The binder covers a surface made mostly of β-strands, bordered by loops and a short stretch of helix, on an SHSP domain-containing protein from Agaricales. The site offers exposed backbone, hydrophobic side chains and several arginines.

Target sequence: MNCRADPSLYTLMVAALPPSITSDMVTISANKGDRLRINAQAWGGENAAHYEWQVSFPPRDVDLSRVQARFENGGLTVRVPRFSRW

The binder is a nanobody (VHH), which starts as: QVQLQESGGGLVQPGGSLRLSCAASGFDFDDYDMSWVRQAPGEGREWVSDIQAKSKIKFYADSVKGRFTIARDNVKNTLYLLMDSLKSDDTAVYYCARLKPTYYWNWGEYDHWGQGTQVTVSS

Structure prediction before any mutation:
Amino acid sequence: MNCRADPSLYTLMVAALPPSITSDMVTISANKGDRLRINAQAWGGENAAHYEWQVSFPPRDVDLSRVQARFENGGLTVRVPRFSRW
Amino acid sequence: QVQLQESGGGLVQPGGSLRLSCAASGFDFDDYDMSWVRQAPGEGREWVSDIQAKSKIKFYADSVKGRFTIARDNVKNTLYLLMDSLKSDDTAVYYCARLKPTYYWNWGEYDHWGQGTQVTVSS
């Protein structure tokens, strides 16, 4: 998983998820401040694909209630808005 | 005219379950990301969960992850919140909300709200 930091936005990128993972199998959860979890769980018993990531941000840097995601062709992009620092 | 109408709230014991529904009308429901937000007495509004329009990617506050499930039925134009393992801390008015379509500059604003449905968890 790669992360790009811009002044107003973090972009998290995951590539090469298997075809058995579709967008409706992606779940993102967050605490009230600084921690984001990404889960992708395929249907299908003990051999089903399962992926989990956790990312921590600097304190009070991000608004985790406003996260957005896009899923295309096995690529997941998660955009995390940053608070204005000024 | 955009309308959002919540139902399914009530009084339940700790550990109990409820299913909230939000009937949507007056807009193309399947084009909009939707949200559940709650407000406990004397507190500000607290984000609970989102579900994206087309992708159905789901977002949860950690406080409800594993206990609550958001779902949408784009045929019936209805948003759901399935609540299990309810605790006293879950007591609140639960609102259904529509998210504005976002550009890079305009993140996460709600443009329409329902009237809310009361959930009370007490012994």

Residues are numbered sequentially along each chain, not by an antibody scheme. None of these binders has been made or assayed; all structures and outcomes are computed. Each variant is built on, and compared with, the best design so far, called the parent.

## Variant 1: I57V and Y104N

Ile57 in the binder's CDR2 rests against target Ser23, Val26 and Ala69, while Tyr104 in CDR3 hydrogen-bonds to target Arg79. What happens when I57V and Y104N shrink both?

Prediction: Binding is expected to be far weaker. The variant cannot be placed reliably on the target. Lost packing at either position could be responsible.

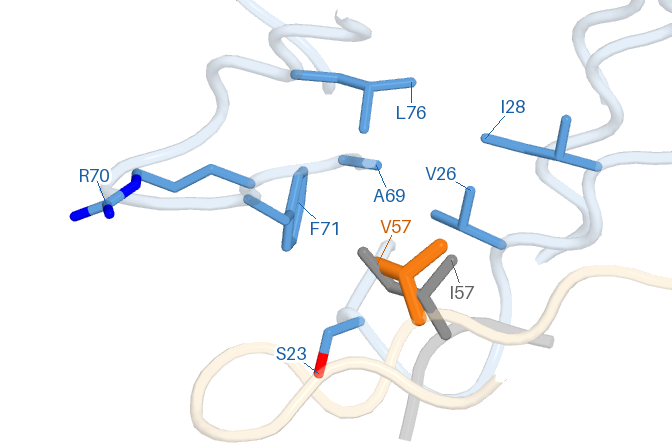
I57V near target Ser23, Val26 and Ala69, with the old side chain gray, the new one orange and target residues blue. In every panel, a dashed line is a polar contact in that particular model; the text follows the consensus of the predictions, so the two can differ.

## Variant 2: K58A and G108L

Binder Lys58 pairs its backbone with target Val26 and Ile28, and its side chain hydrogen-bonds to the backbone of target Asp24. Binder Gly108 grazes target Arg66. How do K58A and G108L fare?

Prediction: The modelled interface deteriorates severely, and no dependable pose emerges. Alanine lacks lysine's amine and leucine may crowd CDR3, but these effects cannot be separated here.

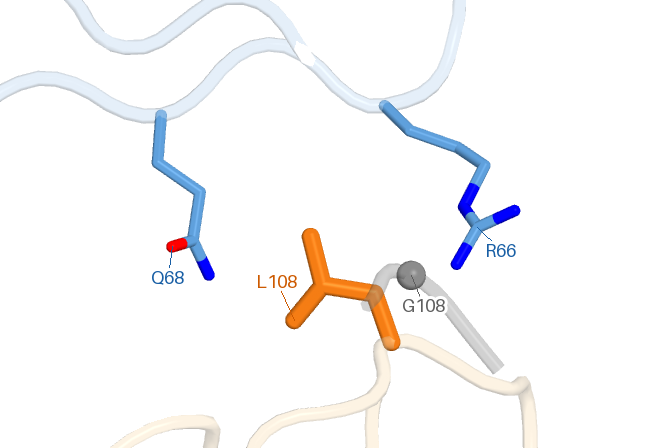
G108L beside target Arg66 and Gln68.

## Variant 3: S55D

Binder Ser55 uses its backbone to hydrogen-bond with target Ser23 and Asp24. What does a negative charge, S55D, do here?

Prediction: Computed affinity is about the same, and the parent stays. Asp55 keeps the bond to target Ser23 and packs against it, exchanging the Asp24 bond for one to the backbone of target Phe71. Binder Ile57 also reaches target Ile28. Gains and losses may cancel.

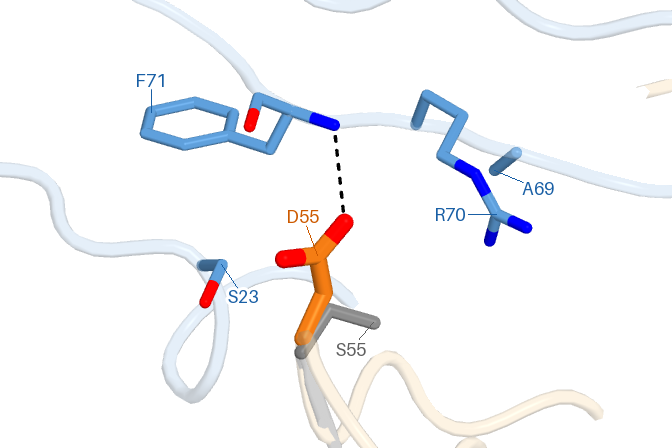
S55D among target Ser23, Arg70 and Phe71.

## Variant 4: I57T and F59I

Binder Phe59 lies against target Ile28, Val67 and Gln68, next to the patch that binder Ile57 covers. What follows from I57T with F59I?

Prediction: The pair is predicted to impair binding greatly, leaving no trustworthy contacts to inspect. A polar threonine and a smaller isoleucine probably cover this largely hydrophobic surface poorly, though neither is tried alone.

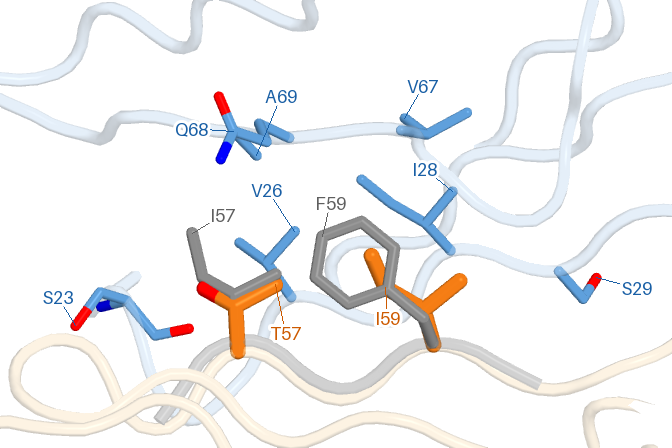
I57T and F59I with target Val26, Ile28, Val67 and Ala69.

## Variant 5: I57F

I57F puts an aromatic ring where the binder's isoleucine meets target Ser23, Val26 and Ala69. How does the patch respond to a larger hydrophobic group?

Prediction: Modelled affinity falls steeply, and the binder's placement becomes uncertain. Hydrophobicity alone seems insufficient, as the broad, flat ring probably misfits a space that suits a branched chain.

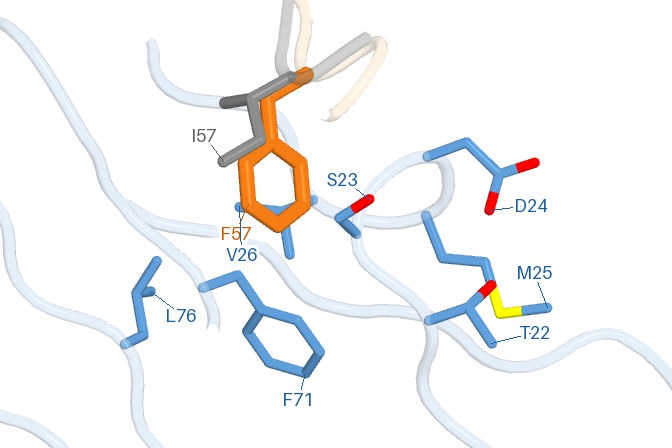
I57F with target Ser23, Val26 and Phe71.

## Variant 6: G108I

Binder Gly108 has no side chain and only brushes target Arg66. What is the effect of G108I?

Prediction: This variant is predicted to bind much more weakly, with no well-defined complex. Glycine may provide clearance or a backbone shape that isoleucine cannot, which would also fit the earlier variant containing G108L.

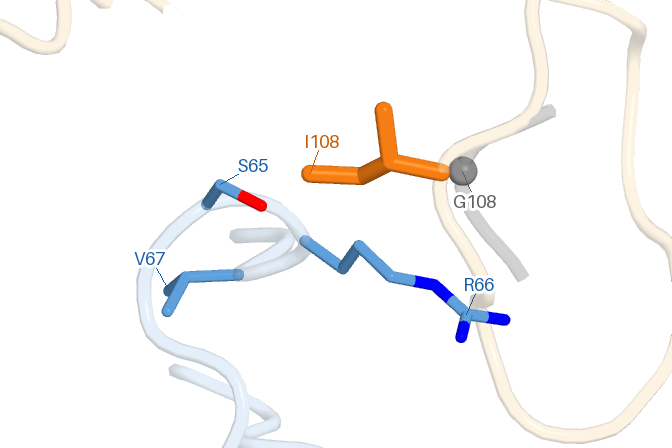
G108I next to target Ser65, Arg66 and Val67.

## Variant 7: K56V

Binder Lys56 leans on target Asp24. What comes of K56V, which makes it short and uncharged?

Prediction: Computed affinity drops sharply, and no reliable pose remains. The modest original contact does not explain so large an effect. Lost attraction to the aspartate or an altered CDR2 shape might contribute.

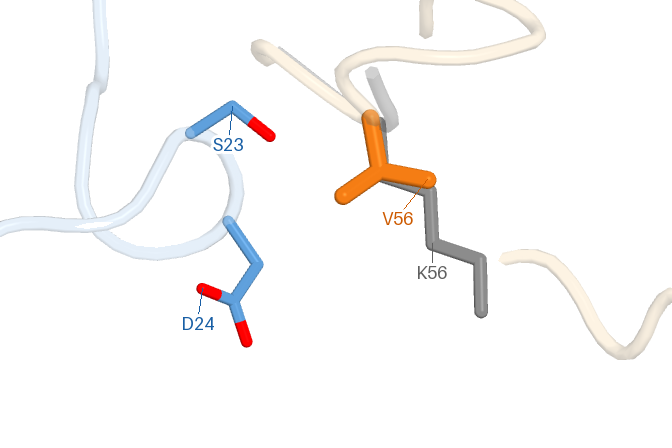
K56V near target Ser23 and Asp24.

## Variant 8: Q52W and S55L

Binder Gln52 hydrogen-bonds to the backbone of target Ala69, and binder Ser55 bonds to target Ser23 and Asp24. What if Q52W and S55L enlarge both?

Prediction: Together they are expected to weaken binding severely. The binder finds no convincing position. Added bulk may keep CDR2 from seating, although this variant alone cannot say which change matters.

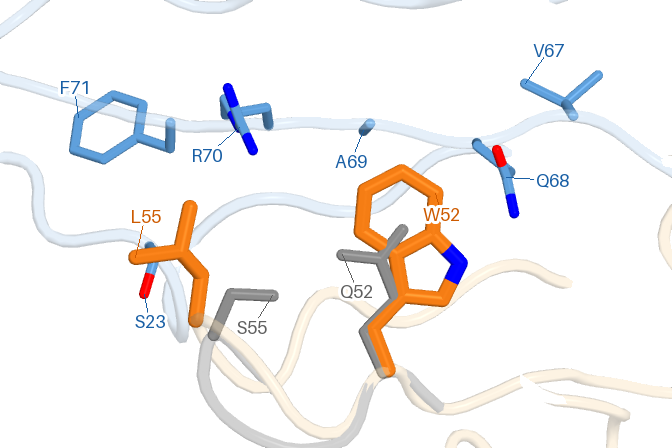
Q52W and S55L with target Ser23, Ala69 and Arg70.

## Variant 9: I57E

Binder Ile57 touches polar Ser23 on the target as well as nonpolar Val26 and Ala69. How does the acidic change I57E do?

Prediction: The modelled interface deteriorates badly, with no credible arrangement of the two chains. Burying a carboxylate against valine and alanine would probably strip away its water with little compensation.

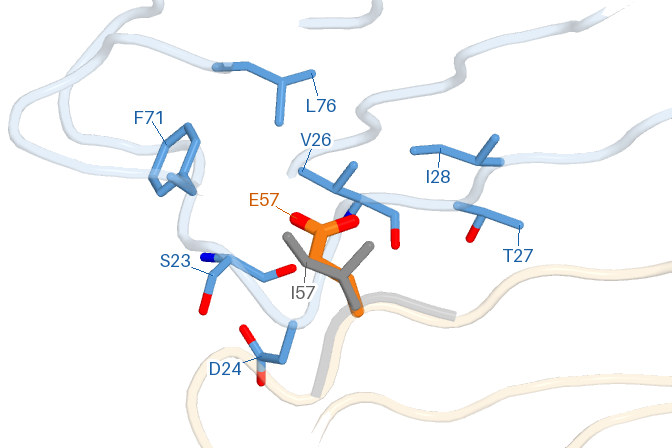
I57E with target Ser23, Val26 and Ile28.

## Variant 10: T102D

Thr102 in the binder's CDR3 touches and hydrogen-bonds to target Gln68. What does T102D bring?

Prediction: Computed affinity rises, and T102D is carried forward. Asp102 makes no lasting target contact, but binder Tyr110 now meets target Arg66 and hydrogen-bonds to it. The gain may come from a shifted loop, or from general attraction between the acid and the site's arginines.

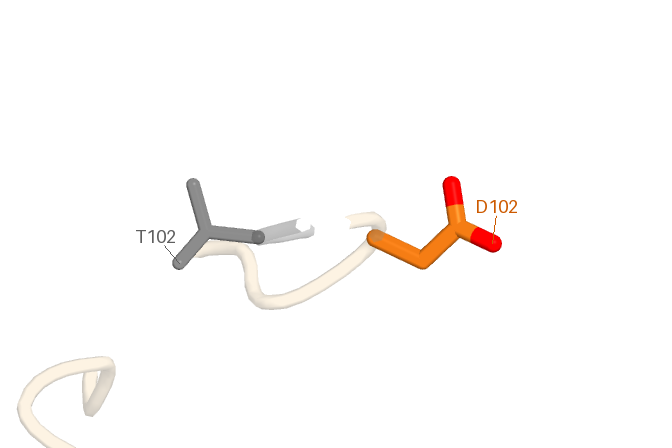
T102D, with no target residue close enough to be drawn.

## Variant 11: S55L

In the new parent, the backbone of binder Ser55 hydrogen-bonds to target Ser23. What does S55L do by itself?

Prediction: Modelled binding is essentially unchanged, so serine stays. Leu55 retains the bond and lies against target Ser23 and Arg70, while binder Asp62 gains a salt bridge to target Arg37. A role played mainly by backbone would explain why both leucine and aspartate are tolerated. This also suggests that Q52W is the trouble in variant 8, although the parents differ.

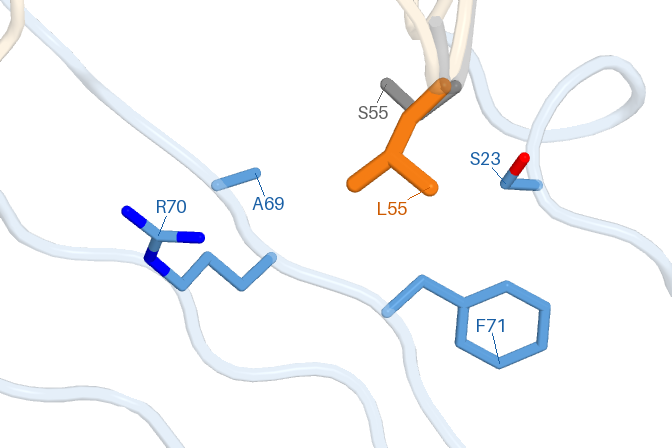
S55L beside target Ser23 and Arg70.

## Variant 12: Y104D and N106P

Binder Tyr104 now only skims target Arg79, and binder Asn106 has no consistent target contact. How do Y104D and N106P affect the complex?

Prediction: The variant is predicted to bind more tightly and becomes the parent. Neither new residue holds a target contact, and binder Tyr110 lets go of target Arg66, so contacts do not explain the gain. Extra negative charge may suit the basic surface, or proline may stiffen CDR3, but neither change is isolated.

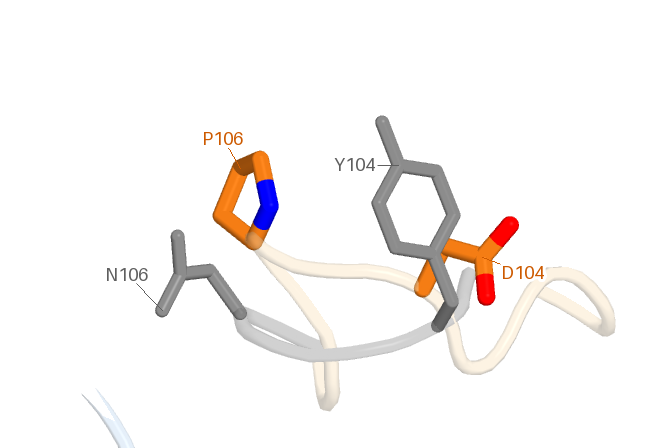
Y104D and N106P, with no target residue near enough to show.

## Variant 13: I57F and G108S

Binder Ile57 still covers target Ser23, Val26 and Ala69, and the backbone of binder Gly108 now hydrogen-bonds to target Arg66. What results from I57F with G108S?

Prediction: Expected affinity falls a long way, and the pose is unresolved. I57F alone does similar damage on an earlier parent and could account for this, so the effect of serine remains unknown.

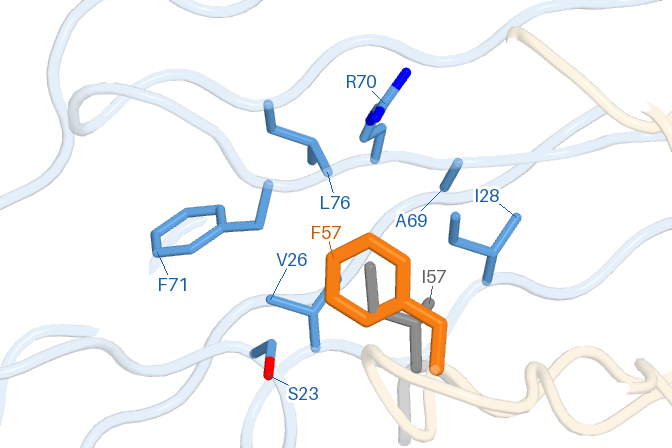
I57F among target Ser23, Val26, Ile28 and Ala69.

## Variant 14: K58L

Binder Lys58 holds the backbone of target Asp24 with its side chain, and target Val26 and Ile28 with its main chain. What happens when K58L removes the amine?

Prediction: The change is predicted to impair binding greatly. Leu58 keeps the main-chain pairing but loses the Asp24 bond. Binder Ser55, Trp107 and Gly108 also lose contacts with target Asp24, Pro81 and Arg66, respectively. The amine probably anchors this end of CDR2, consistent with the variant containing K58A.

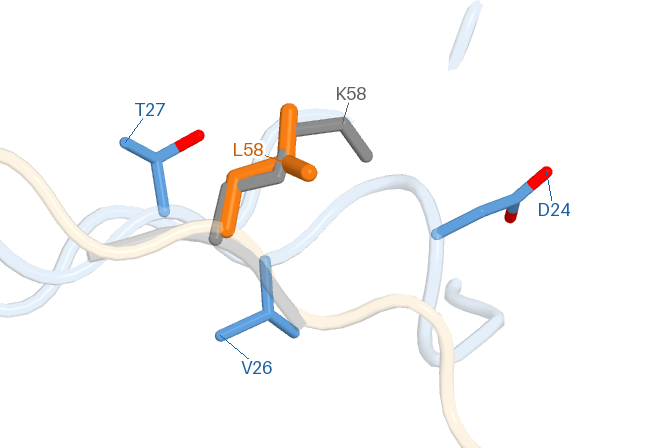
K58L alongside target Asp24, Val26 and Thr27.

## Variant 15: Q52S

Binder Gln52 presses against target Ala69 and hydrogen-bonds to its backbone. How does the shorter side chain of Q52S fare?

Prediction: The modelled interface improves, and Q52S is kept. Ser52 has no persistent target contact, but binder Ile57 now reaches target Arg70, and binder Asp102 forms salt bridges with target Arg70 and Arg79. A small residue may let its neighbours settle closer, which also fits the poor result of the variant containing Q52W.

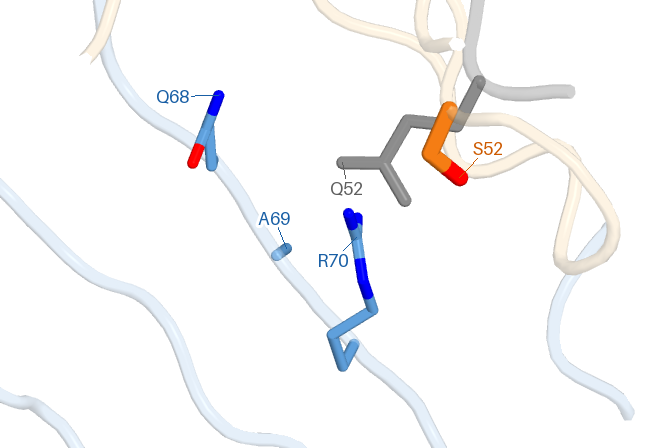
Q52S near target Gln68, Ala69 and Arg70.

## Variant 16: W107G

Binder Trp107 spreads over target Leu9, Gln68, Arg79 and Pro81 and hydrogen-bonds to the backbone of target Arg66. What follows when W107G removes its side chain?

Prediction: Computed affinity holds roughly level, and the parent is retained. Gly107 scarcely reaches target Gln68, and binder Asp102 loses its salt bridge to target Arg70. The contacts do not explain why these losses cost so little.

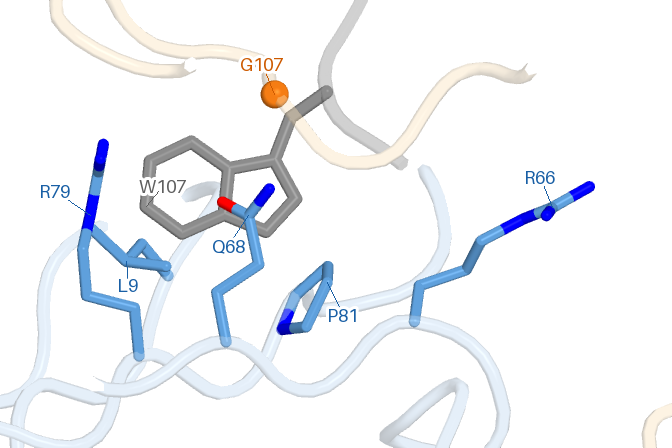
W107G with target Leu9, Gln68, Arg79 and Pro81.

## The best design and what the target favors

The best design is variant 15, which carries Q52S, T102D, Y104D and N106P. It is predicted to bind far more tightly than the start, and its interface is modelled with confidence.

Final sequence: QVQLQESGGGLVQPGGSLRLSCAASGFDFDDYDMSWVRQAPGEGREWVSDISAKSKIKFYADSVKGRFTIARDNVKNTLYLLMDSLKSDDTAVYYCARLKPDYDWPWGEYDHWGQGTQVTVSS

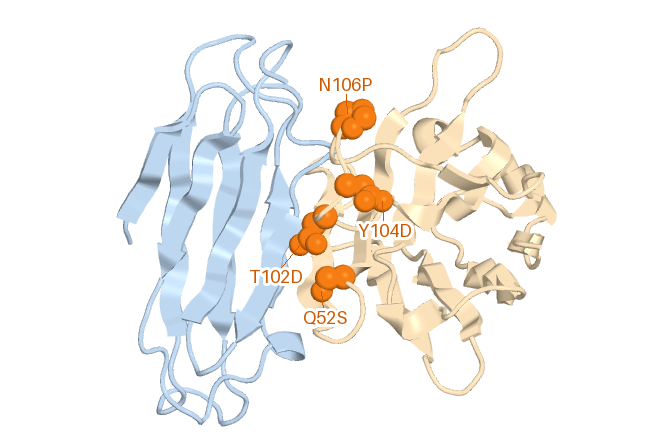
The whole final complex, with the target pale blue, the binder pale orange and side chains that differ from the start as orange spheres.

The predictions favor a binder whose Lys58, Tyr60 and Asp62 pair their backbones with target Val26, Ile28 and Ala30. Along this stretch they prefer binder Ile57 for its branched hydrophobic shape, and Lys56 and Lys58 near target Asp24. Binder Phe59 covers target Ile28 and Val67, though its own contribution is never isolated.

Elsewhere on the binder, they favor a small residue at 52, glycine at 108 and an acid at 102 facing target Arg70 and Arg79, with Asp104 and Pro106 supported only as a pair. Position 55 accepts serine, aspartate or leucine, and Trp107 can give way to glycine despite its broad contact. The changes predicted to be worth avoiding are phenylalanine or glutamate at 57, valine at 56, leucine at 58, and bulk at 108 or, probably, at 52.